Side-chain substitutions in a nanobody against barrier-to-autointegration factor-like protein

The starting design is a nanobody (VHH) modelled against barrier-to-autointegration factor-like protein from therian mammals. It lays its three complementarity-determining regions (CDRs) and part of its framework across a mostly helical surface.

Target sequence: MNLFFFPFLLMSLMFQRMSNFMSCKLRTFLGEPMGEKCVAFVDGVGRDLARSLITCGYDKAYVLLGQFLLMHKKEEEFQMWLRMSFGATRQEAHMIANCLREWCNSFI

Starting nanobody: QLQLVESGGGLVQAGGSMRLSCAASGSTETVTIGWHRQAPGKQRELVAAIGPINTFLDDSVKGRFTISRDNTKNTVYLQMNSLKVEDTAVYYCARLLTFFRPQLYWGQGTQVTVSS

Predicted structure:
Amino acid sequence: MNLFFFPFLLMSLMFQRMSNFMSCKLRTFLGEPMGEKCVAFVDGVGRDLARSLITCGYDKAYVLLGQFLLMHKKEEEFQMWLRMSFGATRQEAHMIANCLREWCNSFI
Amino acid sequence: QLQLVESGGGLVQAGGSMRLSCAASGSTETVTIGWHRQAPGKQRELVAAIGPINTFLDDSVKGRFTISRDNTKNTVYLQMNSLKVEDTAVYYCARLLTFFRPQLYWGQGTQVTVSS
């Protein structure tokens, strides 16, 4: 197999495909008004984490955004807060912070 | 300001048990307190946390560690069972400043060494 031609094209197609799929929930969240969306619509918030957040009054995406803003968009502190307070995994916390940062960059 | 003092670390053989204590100068019922560890050459990582309504255990320690609180002693415990050499680290107790403000106050740390 030619390293320059075939694997280079395959790698390009894989990156494009991964970019599209990895961004689906994020693109959807960023592509429409936040409105009254449930916190579960925030990228990185799975079923169990959503339940924990809702139980504590973080039931809407805008409530979680409010907490992020209260922390001055300091992502490391916000991620540790999610992990310690709600048992978010390292990856979940990172995805949520990224989602809210990108929303802020687009709309405020 | 809630002060935290860790104790209970030391040397233990693999397969053994150890209980770490995090004594607070005031009530722990409304605060979130976590145990973190830092192995040599690695970043500090969250191991377990206990808050007003829930607890968390990292996947690497589930089934072996438990976290609990004794409100009469203002103390949070990390019970470590079936210890492995890879559990060797300095263990730190830390709290969130408030539930809504994520700044951590750290203790001084206690060394846990697990020998094979």

Residues are numbered sequentially along each chain, not by an antibody scheme. The nanobody's Thr32, Leu46, Ala49, Leu96 and Leu104 surround target Met84, while its His36 meets target Met80. CDR2 reaches target Cys56 and Gly87, and CDR3 extends toward target Tyr58, Gln67, Met71, Glu77 and Trp81. All structures and effects on binding are computed, not measured. Each mutant is made from, and compared with, the running best, initially the starting design.

1. N54F and F100S alter CDR2 and CDR3 together. Asn54 grazes target Ser85 and Phe86, and the backbone of Phe100 hydrogen-bonds to target Gln67. Predicted binding is reduced, and the starting design stays. The mutant cannot be placed reliably on the target, so neither the cause nor the responsible substitution can be identified.

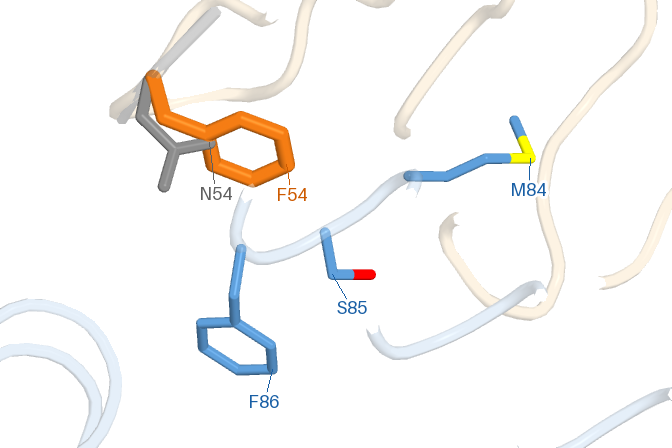
N54F laid onto the earlier pose near target Met84, Ser85 and Phe86, with the old side chain gray, the new one orange and target residues blue. Each close-up shows one of several predicted models, with close polar atoms joined by dashes; the text counts only contacts that most of the models share.

2. I53N puts a polar amide in place of the CDR2 isoleucine that rests against target Cys56. Predicted affinity is lower, and Ile53 is kept. No dependable pose emerges, but asparagine may be a poor replacement in a nonpolar contact.

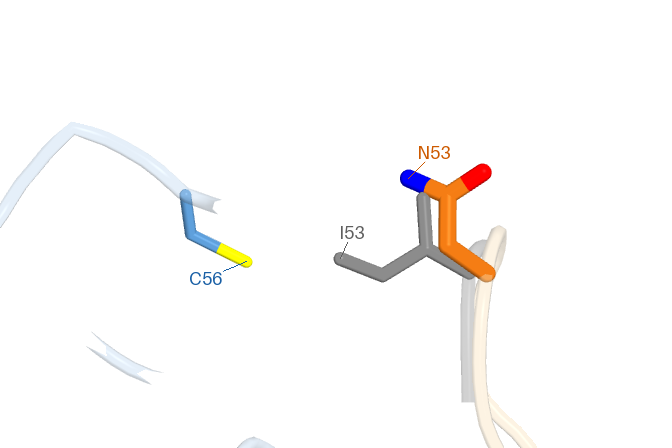
I53N laid onto the earlier pose beside target Cys56.

3. P102F replaces a CDR3 proline that lies against target Met71 and Glu77. Predicted affinity is higher, and this mutant becomes the running best. Phe102 keeps both contacts and adds target Met80, Trp81 and Met84, while nanobody Phe99 gains target Ser85. The large ring probably fills hydrophobic space that proline cannot reach, and flexible methionine side chains generally fit well around aromatic rings.

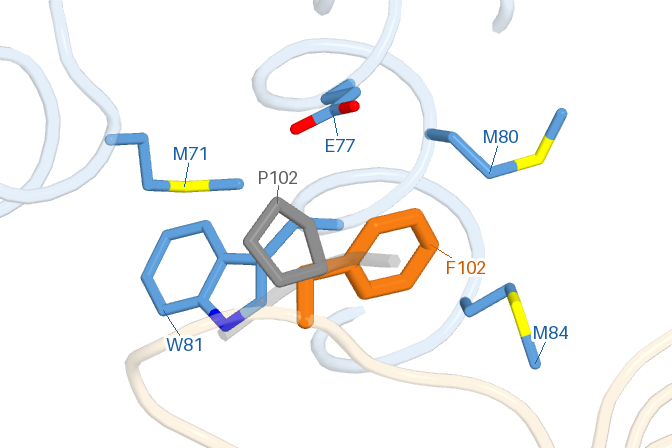
P102F with target Met71, Glu77, Met80, Trp81 and Met84.

4. F99I removes a CDR3 ring that touches target Tyr58, Trp81, Ser85 and Phe86, at a position whose backbone also hydrogen-bonds to that tryptophan. The substitution is predicted to be damaging and is dropped. Ile99 makes only a backbone hydrogen bond to target Gln67. Nanobody Phe100 loses its own bond to that residue, and Phe102 loses target Met84, suggesting that the smaller, branched side chain reseats the loop.

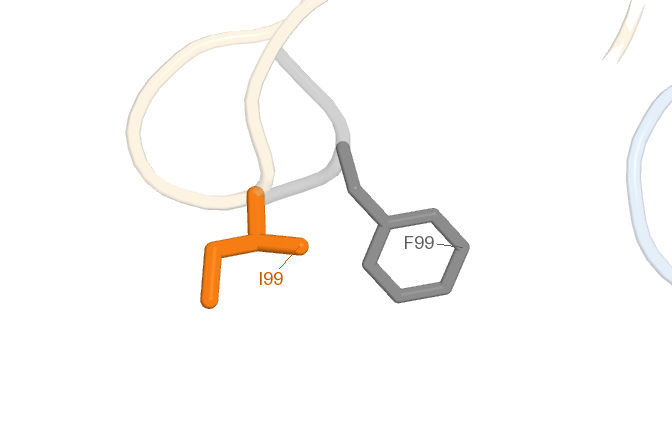
F99I with the old nanobody laid onto the new pose and no target residue near enough to draw.

5. T32S trims a CDR1 threonine touching target Met84, while F100P replaces the residue whose backbone bonds to target Gln67. Predicted binding is improved, and both enter the running best. Ser32 touches target Met84 and Ser85 and hydrogen-bonds to the latter, whereas Pro100 has no lasting contact. Elsewhere, Ile53 settles against target Cys56, Asn54 bonds to the backbone of target Phe86, and Leu96 reaches target Trp81. These gains appear to outweigh Asp58 losing a salt bridge to target Arg83, and Phe99 losing target Tyr58 and its bond to target Trp81. Neither substitution can be credited alone.

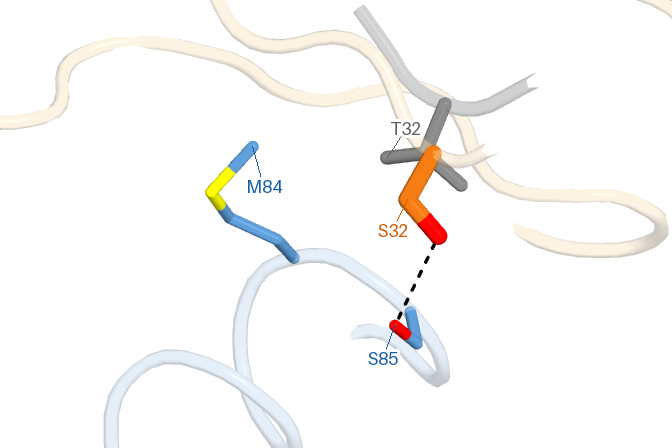
T32S beside target Met84 and Ser85.

6. A49L enlarges a CDR2 alanine whose methyl group meets target Met84. Predicted affinity is far lower, so Ala49 stays. The mutant has no trustworthy pose, but a plausible explanation is that leucine lacks room among the side chains already surrounding the methionine.

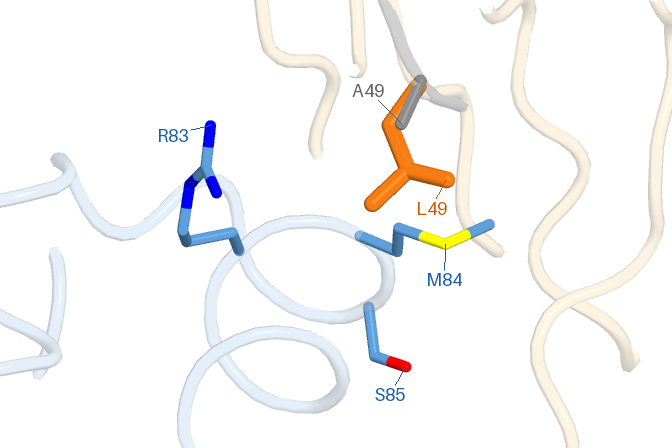
A49L laid onto the earlier pose near target Arg83, Met84 and Ser85.

7. D58N neutralizes the CDR2 aspartate that forms a salt bridge with target Arg90. Predicted binding is greatly reduced, and the substitution is discarded. How the mutant sits is uncertain. Because asparagine nearly matches aspartate in size and shape, the lost negative charge is the likeliest cause.

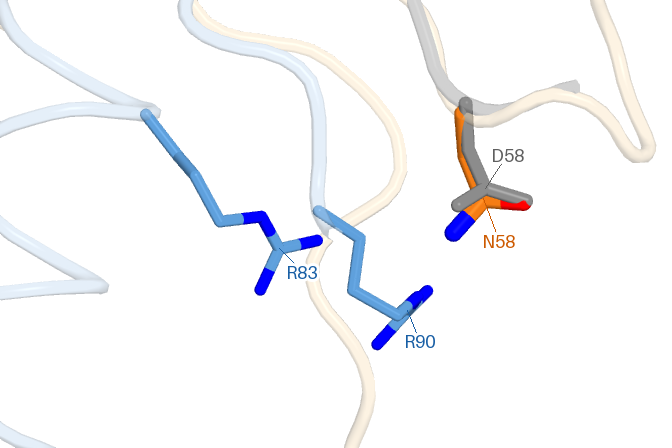
D58N laid onto the earlier pose near target Arg83 and Arg90.

8. G34A adds a methyl group to a CDR1 glycine that only brushes target Met84, and F102L replaces the ring lying on target Met71, Glu77 and Met80. The pair is predicted to be severely damaging and is not kept. Crowding at position 34 and lost aromatic surface at position 102 are both possible, but there is no reliable pose to distinguish them.

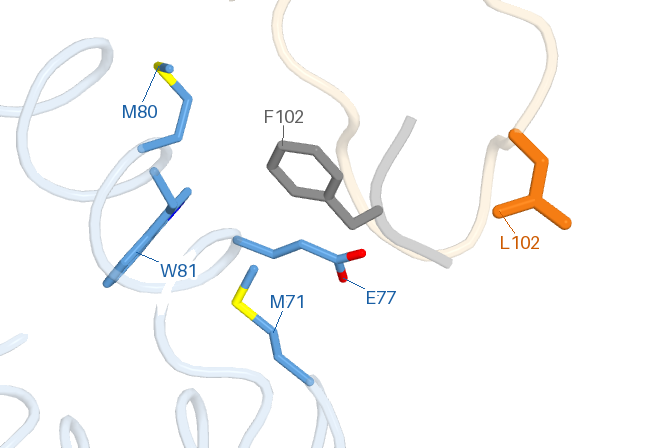
F102L laid onto the earlier pose with target Met71, Glu77, Met80 and Trp81.

9. L96D introduces a carboxylate where a CDR3 leucine contacts target Trp81 and Met84. Predicted affinity is lower, and Leu96 remains. Asp96 hydrogen-bonds to target Ser85 but gives up both nonpolar contacts, and nanobody Thr98 also parts from target Trp81. The new bond probably cannot repay the lost packing and the cost of stripping water from a charge.

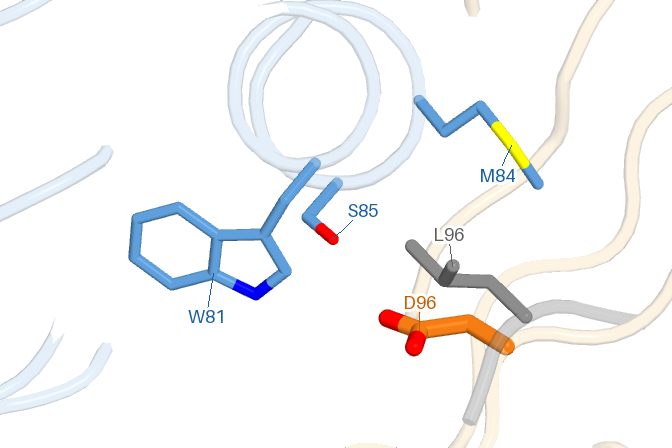
L96D with target Trp81, Met84 and Ser85.

10. G51T gives a side chain to a CDR2 glycine that scarcely reaches target Met84 and Ser85. It is predicted to be advantageous and joins the running best. Thr51 and nanobody Phe56 now both rest on target Ser85, and framework Glu45 gains a salt bridge to target Arg90. Ser32 trades its packing on target Met84 and its bond to target Ser85 for a hydrogen bond to the methionine's backbone, while Ile53 loses target Thr55. Threonine seems to fill a small gap and adjust the fit around it.

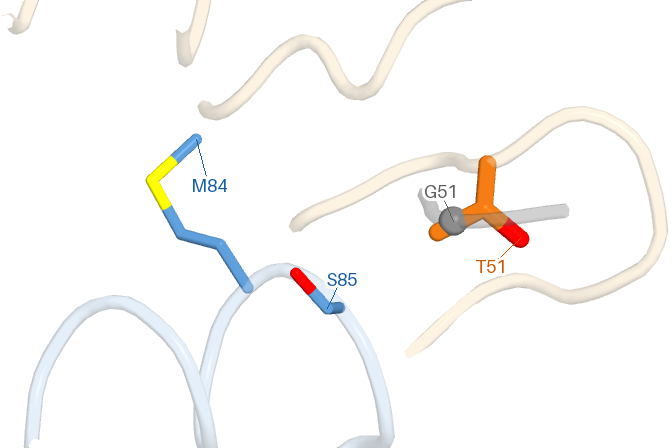
G51T beside target Met84 and Ser85.

11. N54K and F99L change two nanobody residues that have no persistent target contact in the running best. Predicted binding is reduced, and neither is carried forward. Lys54 hydrogen-bonds to target Ser52, while Leu99 finds no stable partner. These contacts do not explain the decline.

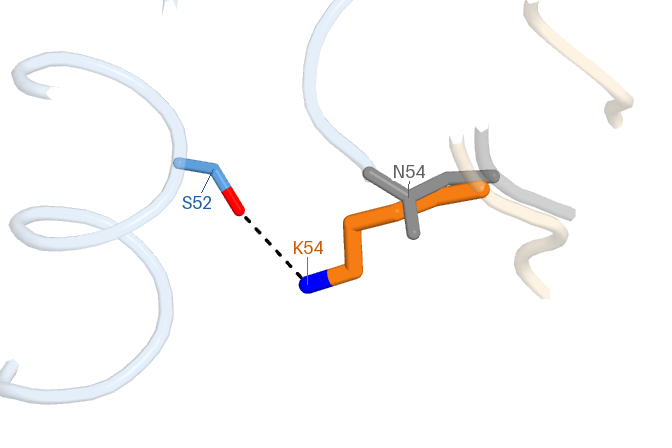
N54K beside target Ser52.

12. I33M alters a CDR1 residue at the fringe of target Met84, and D58S removes the carboxylate that now pairs with both target Arg83 and Arg90. Predicted affinity is lower, leaving the running best in place. Met33 stays peripheral, and Ser58 holds no contact. Nanobody Arg44 gains a backbone hydrogen bond to target Arg90, but Glu45 loses its bridge to that arginine and Leu104 loses target Met84. Lost charge pairing is a likely cause, as with D58N, although I33M may contribute.

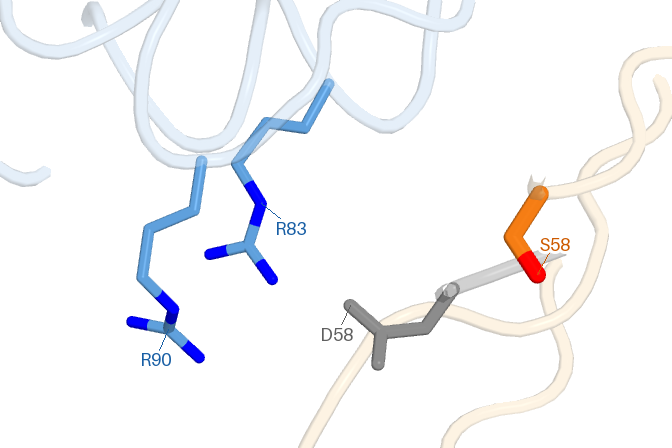
D58S with target Arg83 and Arg90.

13. T98L and F102N both fall in CDR3, where Thr98 leans on target Trp81 and Phe102 covers target Met71, Glu77 and Met80. Predicted binding is sharply reduced, and both are dropped. Leu98 only skims target Met71 and Trp81. Asn102 retains target Met71 and Glu77, even hydrogen-bonding to the glutamate, but loses target Met80. Poorer nonpolar packing at either position may outweigh the added bond.

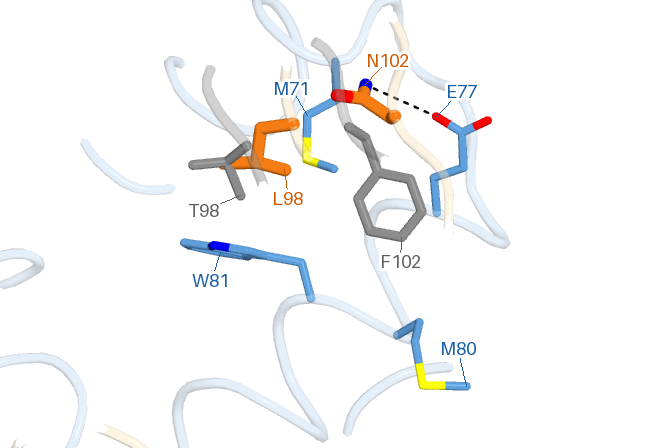
F102N and T98L with target Met71, Glu77, Met80 and Trp81.

14. L96N replaces the leucine on target Trp81 and Met84, and F102I the ring on target Met71, Glu77 and Met80. The mutant has much lower predicted affinity and is set aside. Asn96 keeps only target Met84, and Ile102 moves to target His72 and Lys74. Leu97 takes over target Met71 and Glu77, Phe99 reaches target Leu70, and Ser32 loses its bond to the target backbone. CDR3 appears to slip into a less favorable position, through either substitution or both.

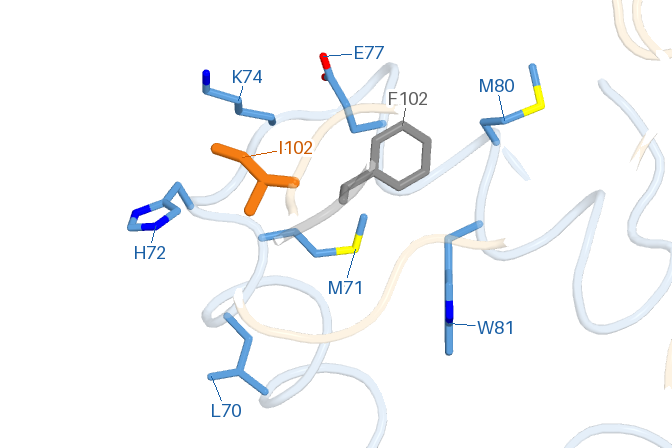
F102I with target Leu70, Met71, His72, Lys74, Glu77, Met80 and Trp81.

15. A49Y places an aromatic ring where the nanobody's alanine touches target Met84. It is predicted to be highly damaging, and alanine is again retained. The mutant finds no convincing pose. Since aliphatic leucine and aromatic tyrosine fare similarly, bulk is the probable common problem.

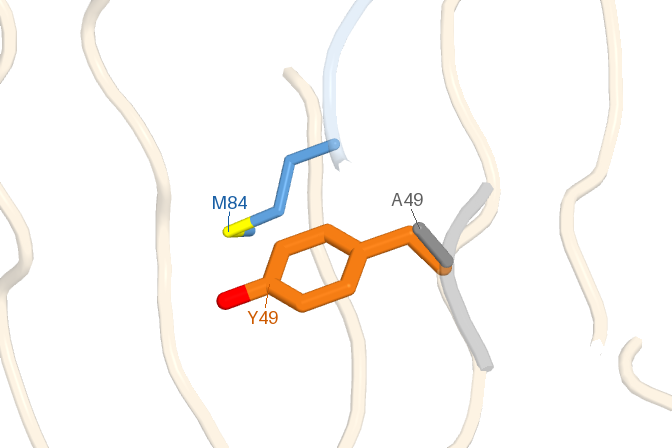
A49Y laid onto the earlier pose beside target Met84.

16. I33Y enlarges a residue in marginal contact with target Met84, while F56I removes a CDR2 ring spanning target Ser85, Phe86 and Gly87. Predicted binding is greatly reduced, so the running best stands. Tyr33 remains marginal, and Ile56 loses target Ser85. Although Arg44 gains a backbone bond to target Arg90, Ser32 loses its bond to target Met84, Leu104 leaves that methionine, and Phe102 leaves target Met80. Either substitution may have shifted the nanobody enough to loosen these central contacts.

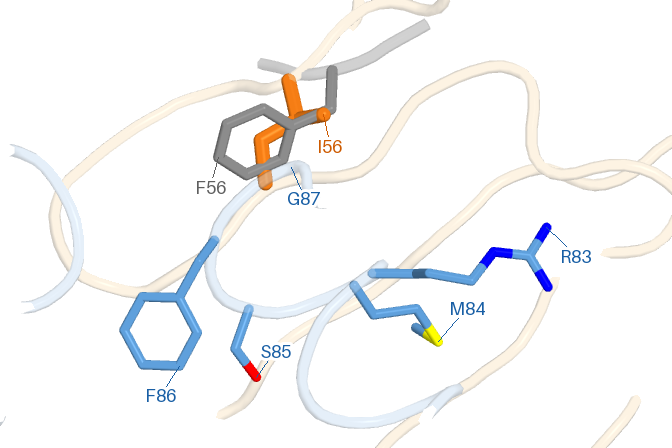
F56I with target Arg83, Met84, Ser85, Phe86 and Gly87.

17. D58I makes the partner of target Arg83 and Arg90 nonpolar, and F102Y adds a hydroxyl to the ring on target Met71, Glu77 and Met80. Predicted affinity is far lower, and neither is kept. The complex is too uncertain to assign contacts. Judging from D58N, losing the charge could suffice, so the effect of tyrosine itself remains unknown.

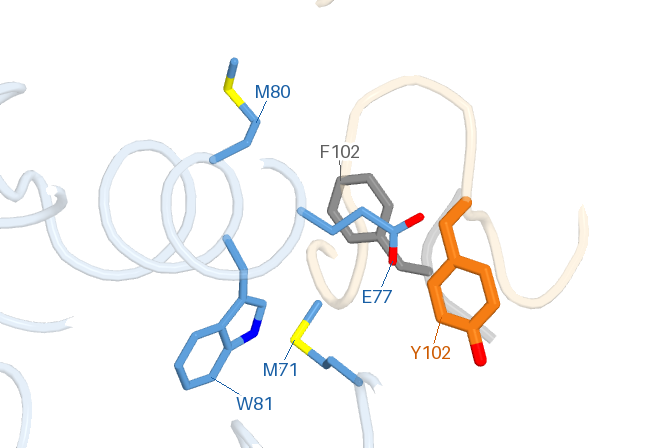
F102Y laid onto the earlier pose with target Met71, Glu77, Met80 and Trp81.

The overall best is mutant 10, which carries T32S, G51T, F100P and P102F. Its predicted binding is greatly improved over the starting design, and its interface is modelled with confidence.

Final nanobody: QLQLVESGGGLVQAGGSMRLSCAASGSTETVSIGWHRQAPGKQRELVAAITPINTFLDDSVKGRFTISRDNTKNTVYLQMNSLKVEDTAVYYCARLLTFPRFQLYWGQGTQVTVSS

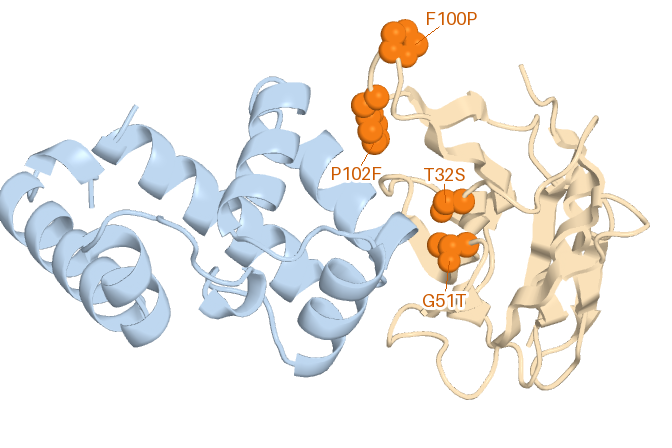
The final complex, with the target pale blue, the nanobody pale orange and side chains that differ from the start as orange spheres.

The predictions favor a binder that covers the target's hydrophobic patch of Met71, Met80, Trp81 and Met84. In this nanobody, that means phenylalanine at 102 and a nonpolar residue such as leucine at 96, supported by His36, Leu46, Thr98 and Leu104. Around target Met84 and Ser85, compact side chains are favored: alanine at 49, threonine at 51 and a hydrogen-bonding serine at 32, though the serine is tested only alongside F100P. Nanobody Phe56 covers target Ser85 to Gly87. Target Arg83 and Arg90 call for negative charge, with nanobody Asp58 pairing with both and Glu45 with the latter.

The predictions disfavor bulk at nanobody position 49, loss of charge at 58, a carboxylate at 96 and, in the early designs, asparagine at 53 or isoleucine at 99. Every mutant replacing the nanobody's Phe56 or Phe102 also has much lower predicted affinity, although each carries a second substitution. Trading hydrophobic packing for a new hydrogen bond is predicted to be a poor exchange on this surface.